# Nanobody edits against the ATP synthase epsilon subunit

The nanobody covered a patch of strands and adjoining loops on the F0F1 ATP synthase epsilon subunit from Psychroflexus, a surface mixing nonpolar and acidic side chains. All structures and binding effects here were computed and would need testing by experiment.

Target sequence: MHLEIVSPEDIILSEEVKSVSVPGMSGEFQILDNHAPVVSVLQKGTIKLDSSVTLPKKSKDKFYEKESKYNFDISGGVIELQDNKVVILID

Starting nanobody: QVQLAESGGGLVQPGGSLRLSCSASGGNSRFWSMGWYRQAPGKQRELVASIISVLLRDTNYADSVKGRFTISRDNVEKRVYLEMNNLKPEDTAVYYCNAQYLSREYWGQGTQVTVSS

Predicted structure:
């Protein structure tokens, strides 16, 4: 599935991923391929990607590795998924 | 800095058509919503039409414009359009482009639409 993580100023990540975990309002949840359409508010927490993802050089410093996953801390946002496309809007 | 600019307003006779355009500059072009509001003299600003969400592109219209107005969005060009058909004198207002990114809200300067014989 294709994942975009965006900020008001820039696109932080635009890559093919196997999975993404996000901090939903009711707790962390994971998105895999062929997931049903979703629109959800995200709380403060961590976006997690599997370590097979290629991080762009300009954004690599925003991620840290933990438990064989790339981690990216956010203060909140919105996630939208449709047709194996995922867009995460953050501040 | 995100900036919105409207164009396409003008004077048109009842029953006529206009196409408004709004362009966004600055930022990443991934607005949660984009849309059009209008304000007639002495009245409150009201929603005309909006497109919500980046992927689903869910459209909403004021009851007074349903079937006559059509909103569309071009994310590549960072634009939103309002096709206005069968215009009526009560559509006379300043039309404002609006965009929202999470809790951030942006407004254009407005474009005058006047429907008069």

Numbering runs sequentially along each chain, without an antibody scheme. Edited residues belong to the nanobody, and the partners they touched to the target. Each step was compared with the reference, the best design up to then.

Step 1. Arg30→Lys altered a CDR1 residue that formed a salt bridge with Glu4 and rested against Val6. Predicted binding was essentially unchanged. Lys30 made no lasting contact, but the nanobody's Phe31 settled against target Glu4, Val6 and Ile11, perhaps compensating.

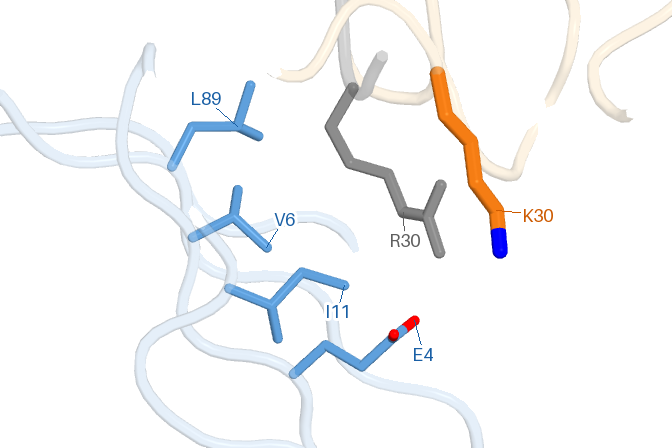
Arg30→Lys near Glu4, Val6 and Ile11, with the old side chain gray, the new one orange and target residues blue. Only one of the repeated predictions is pictured each time, with dashes for its possible hydrogen bonds; the description keeps to bonds found in a majority of the models.

Step 2. Val54→Ile + Tyr101→Arg + Arg104→Lys spanned CDR2 and CDR3. Val54 had a backbone hydrogen bond to Glu80, and Arg104 paired with Asp91. Tyr101 lay against Val6, Ser7, Pro8, Leu89 and Ile90, hydrogen-bonding to the Val6 and Ile90 backbones. The combination was predicted to impair binding severely. No reliable arrangement of the complex emerged, so charge on the nonpolar patch at 101 was only a suspected cause.

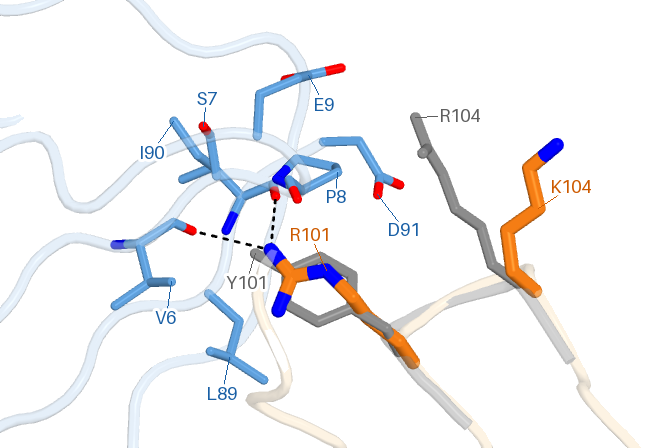
Tyr101→Arg and Arg104→Lys beside target Val6, Pro8, Leu89 and Asp91.

Step 3. Tyr101→Leu replaced the same ring with a branched aliphatic group. This was predicted to weaken binding. Leu101 still reached Pro8, Leu89 and Ile90, but lost Val6, Ser7 and both hydrogen bonds. Leucine was probably too short to span the patch.

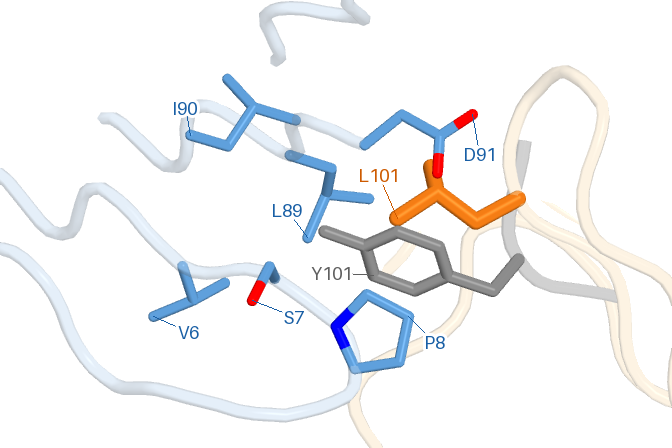
Tyr101→Leu among target Val6, Ser7, Pro8, Leu89 and Ile90.

Step 4. Asn28→Arg changed a CDR1 residue that hydrogen-bonded to the Ser7 and Pro8 backbones and touched Asp10. No appreciable effect on binding was predicted. Arg28 gained a salt bridge to Asp10 and a backbone bond to Glu9, but the lost bonds and nearby positive target Lys58 may have cancelled the benefit.

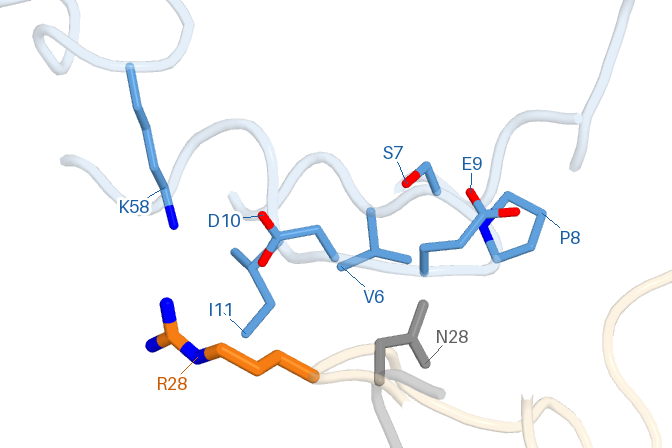
Arg28 replacing Asn28 near target Glu9, Asp10 and Lys58.

Step 5. In Leu56→Phe + Tyr101→Phe, the first edit replaced a CDR2 leucine that touched Gln82 and made backbone bonds to it and Glu80; the second removed the tyrosine hydroxyl. The pair was predicted to stabilize the complex and became the reference. Phe56 reached Pro37, Val38 and Val39, while Phe101 kept most of its packing without hydrogen bonds. Wider nonpolar burial plausibly helped, though neither edit was tested alone.

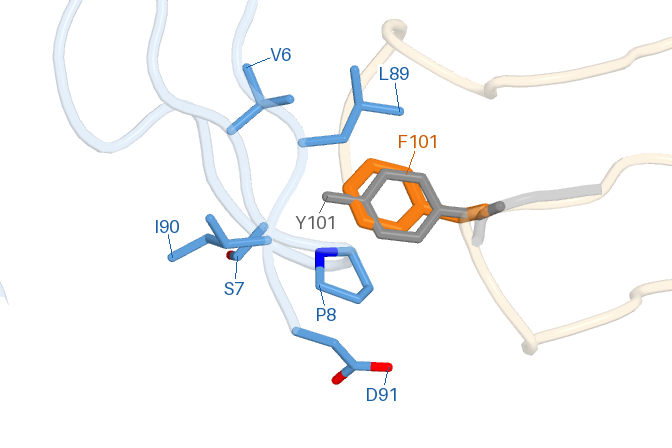
Tyr101→Phe beside target Val6, Pro8 and Leu89.

Step 6. Arg30→Tyr + Ser53→Gly + Phe101→Tyr replaced the Glu4 salt-bridge partner, a CDR2 serine hydrogen-bonded to Glu80, and the ring on Val6 and Pro8. Binding was predicted to stay about level. Tyr30 hydrogen-bonded to Glu4, Gly53 only grazed Glu80, and Tyr101 regained its backbone partners. Either ring thus appeared acceptable at 101.

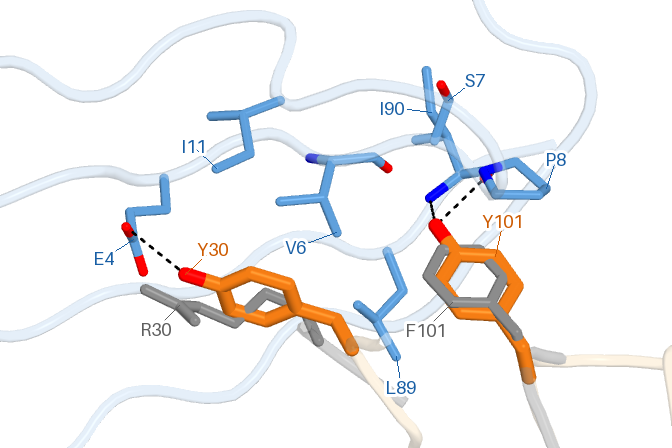
Phe101→Tyr and Arg30→Tyr near target Glu4, Val6, Ile11 and Ile90.

Step 7. Arg57→Gly removed a CDR2 side chain with no persistent target contact. The edit was predicted to be neutral. Glycine made no contact either, consistent with a position outside the interface.

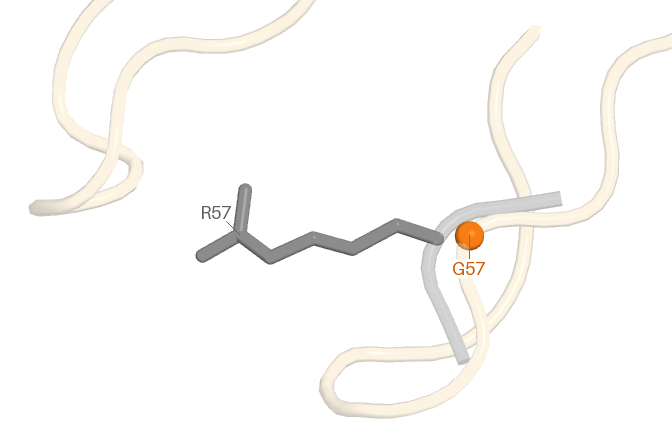
Arg57→Gly, with no target residue close enough to be drawn.

Step 8. Ser53→Gly, now alone, removed the serine's hydrogen bond to Glu80. The complex was predicted to be about as stable as before. The nanobody's Phe56 gained a backbone bond to Glu80, which may have made up the loss.

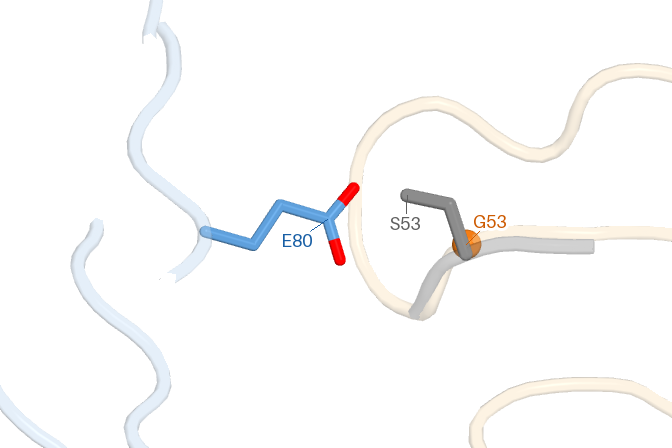
Ser53→Gly next to target Glu80.

Step 9. Phe101→Val + Leu102→Ser shrank adjacent CDR3 residues. The ring covered Val6, Ser7, Pro8 and Leu89; the leucine covered Gly77, Val78, Leu89, Ile90 and Asp91. A large loss of binding strength was predicted. Val101 missed Val6 and Ser7, and Ser102 only hydrogen-bonded to Asp91, probably a poor exchange for nonpolar burial.

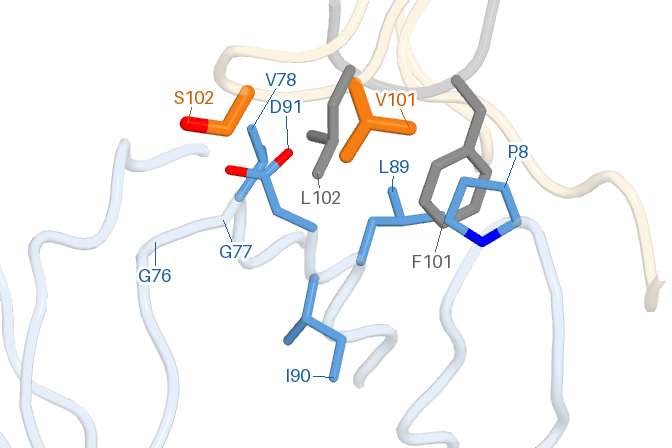
Phe101→Val and Leu102→Ser near target Pro8, Val78, Leu89 and Asp91.

Step 10. Arg30→Ile + Leu102→His replaced Glu4's partner and the leucine on Val78 and Leu89. Together they were predicted to destabilize the complex greatly. Ile30 scarcely reached the target, while His102 hydrogen-bonded to the Gly77 backbone but left Val78, Leu89 and Ile90. Since the salt bridge had seemed dispensable in step 1, histidine was the likelier cause.

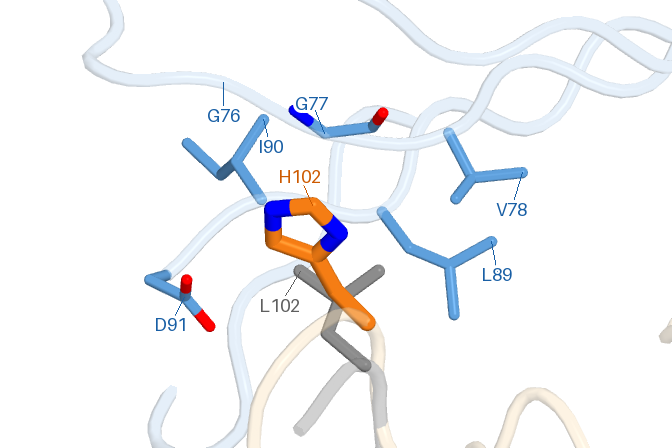
Leu102→His among target Gly77, Val78, Leu89 and Asp91.

Step 11. Ser53→Glu + Val54→Tyr + Leu55→Ile changed three CDR2 residues hydrogen-bonded to Glu80. Val54 also touched Val87 and Leu89, and Leu55 lay along Glu80, Leu81, Gln82, Lys85 and Val87. The set was predicted to impair binding. Ile55 preserved the packing, but all three bonds disappeared and Glu53 made no stable contact. Disturbed backbone pairing, or an acid near Glu80, could have been responsible.

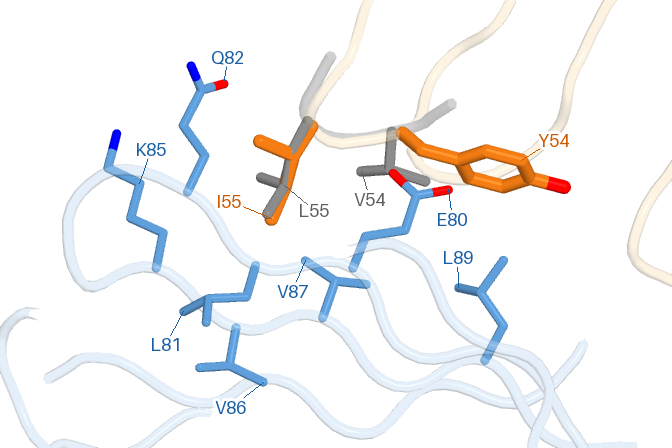
Leu55→Ile and Val54→Tyr along target Glu80, Gln82, Val87 and Leu89.

Step 12. Phe56→Leu + Leu102→Lys replaced the ring on Pro37, Val38 and Val39 and the leucine on Val78 and Leu89. Binding was predicted to weaken sharply. Leu56 kept only Val39 and Gln82. Lys102 formed a salt bridge with Asp91 but abandoned the nonpolar partners, again suggesting that polar contacts could not replace this packing.

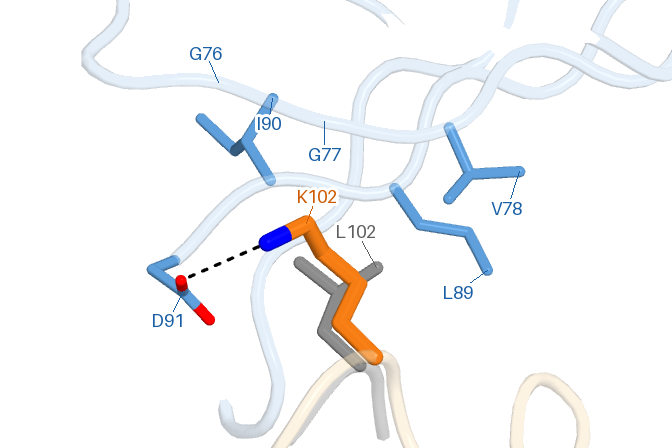
Leu102→Lys near target Gly77, Val78, Leu89 and Asp91.

Step 13. Asn28→Pro + Trp32→Phe + Ser53→Gly replaced the asparagine bonded to Ser7 and Pro8, a CDR1 tryptophan against Val39, Val78 and Glu80, and the serine bonded to Glu80. These edits were predicted to improve binding, and all were carried forward. Pro28 rested on Pro8, Phe32 met Glu80 and Leu89, and Gly53 brushed Glu80. Gly53 alone had been neutral, so the CDR1 edits probably mattered more, perhaps by stiffening or reseating the loop.

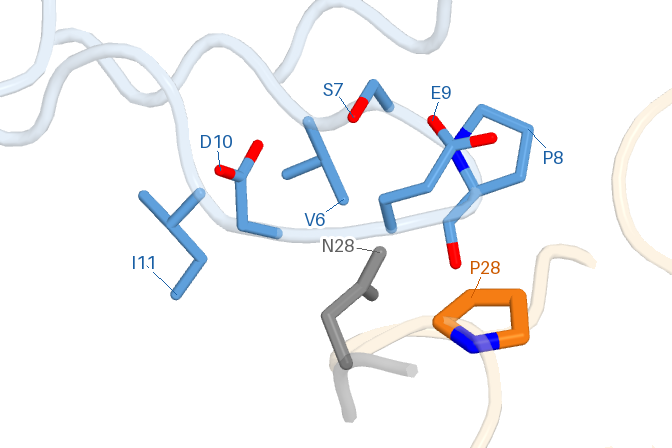
Asn28→Pro beside target Ser7, Pro8 and Asp10.

Step 14. Ser29→Val changed a CDR1 residue that touched Ile11. It was predicted to strengthen binding and gave a new reference. Val29 itself had no lasting contact, but neighbouring Pro28 spread onto target Val6, Glu9 and Asp10, while a few contacts elsewhere lapsed. The benefit was probably indirect, through loop shape.

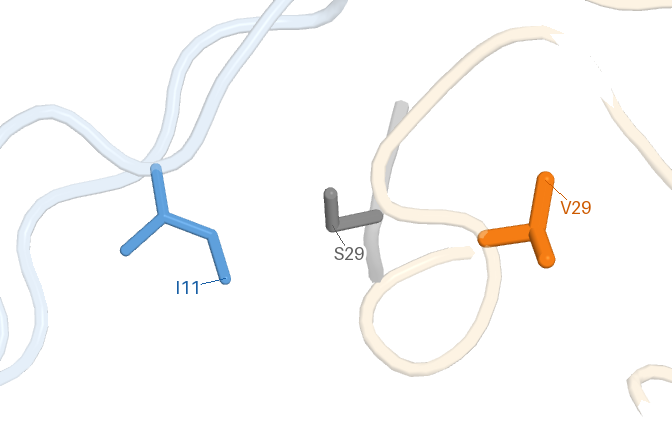
Ser29→Val near target Ile11.

Step 15. Pro28→Asn + Val54→Ile + Phe56→Leu replaced the proline covering Val6 and Pro8 through Ile11, the valine on Val87, and the ring on Pro37, Val39, Leu81 and Gln82. The result was a predicted destabilization of the complex. Asn28 made hydrogen bonds but missed Val6 and Ile11, Ile54 left Val87, and Leu56 kept similar partners except Leu81. Reduced nonpolar packing may explain the outcome, though no edit was isolated.

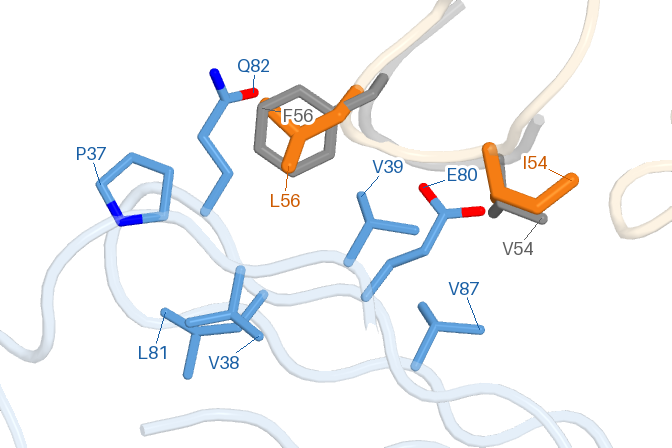
Phe56→Leu and Val54→Ile near target Pro37, Val39, Glu80 and Val87.

Step 16. Phe31→Ile + Phe32→Leu + Leu55→Arg replaced a ring on Glu4, Val6, Ile11 and Val87, another on Pro8, and the leucine along Glu80 to Val87. They were predicted to impair binding greatly. Ile31 lost steady contact and Leu32 moved to Leu89. Arg55 paired with Glu4 but approached positive Lys85. Lost aromatic packing and charge repulsion may both have contributed.

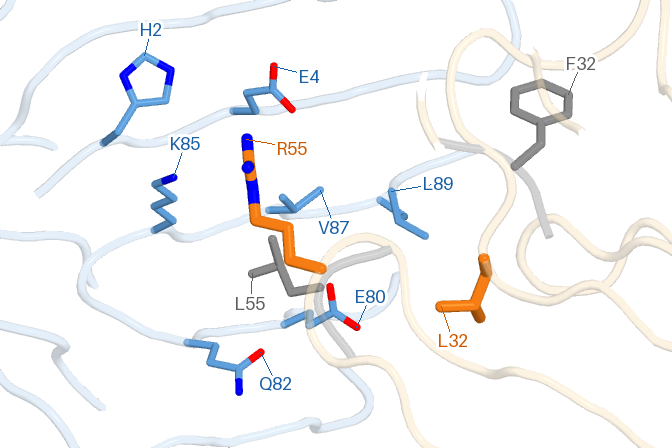
Leu55→Arg and Phe32→Leu near target Glu4, Glu80, Lys85 and Leu89.

The best design came from step 14 and carried Asn28→Pro + Ser29→Val + Trp32→Phe + Ser53→Gly + Leu56→Phe + Tyr101→Phe. It was predicted to bind far more strongly than the start, with a confidently modelled interface.

Final nanobody: QVQLAESGGGLVQPGGSLRLSCSASGGPVRFFSMGWYRQAPGKQRELVASIIGVLFRDTNYADSVKGRFTISRDNVEKRVYLEMNNLKPEDTAVYYCNAQFLSREYWGQGTQVTVSS

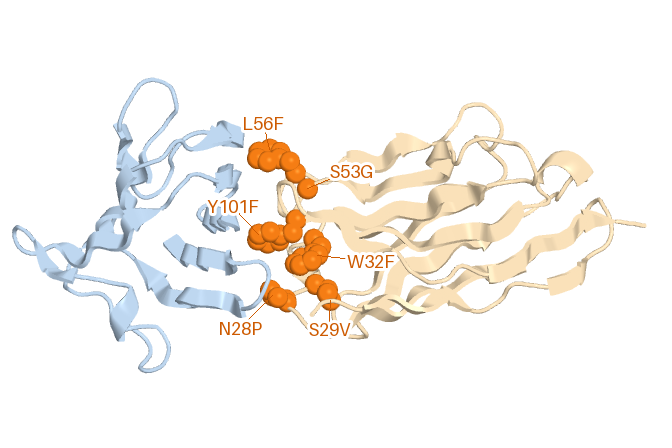
The final complex, with the target pale blue, the nanobody pale orange and side chains differing from the start as orange spheres.

For this target, the predictions favored broad nonpolar coverage. In CDR3, they favored an aromatic residue at 101 over target Val6, Pro8 and Leu89, and leucine at 102 over Val78 and Leu89, with Arg104 beside acidic Glu9 and Asp91. In CDR2, the preferred design bonded the backbones of Val54, Leu55 and Phe56 to target Glu80, with Phe56 reaching Pro37 and Val39. In CDR1, Pro28 and Phe31 covered target Val6 and Ile11, apparently helped by Val29. Positions 53 and 57 tolerated glycine, and the Arg30 salt bridge seemed optional.

The predictions disfavored smaller aliphatic residues at 101 and, with evidence only from combined edits, polar residues at 102, arginine at 55 or 101, and loss of the rings at 31 and 56. Salt bridges gained at the expense of packing brought no predicted improvement.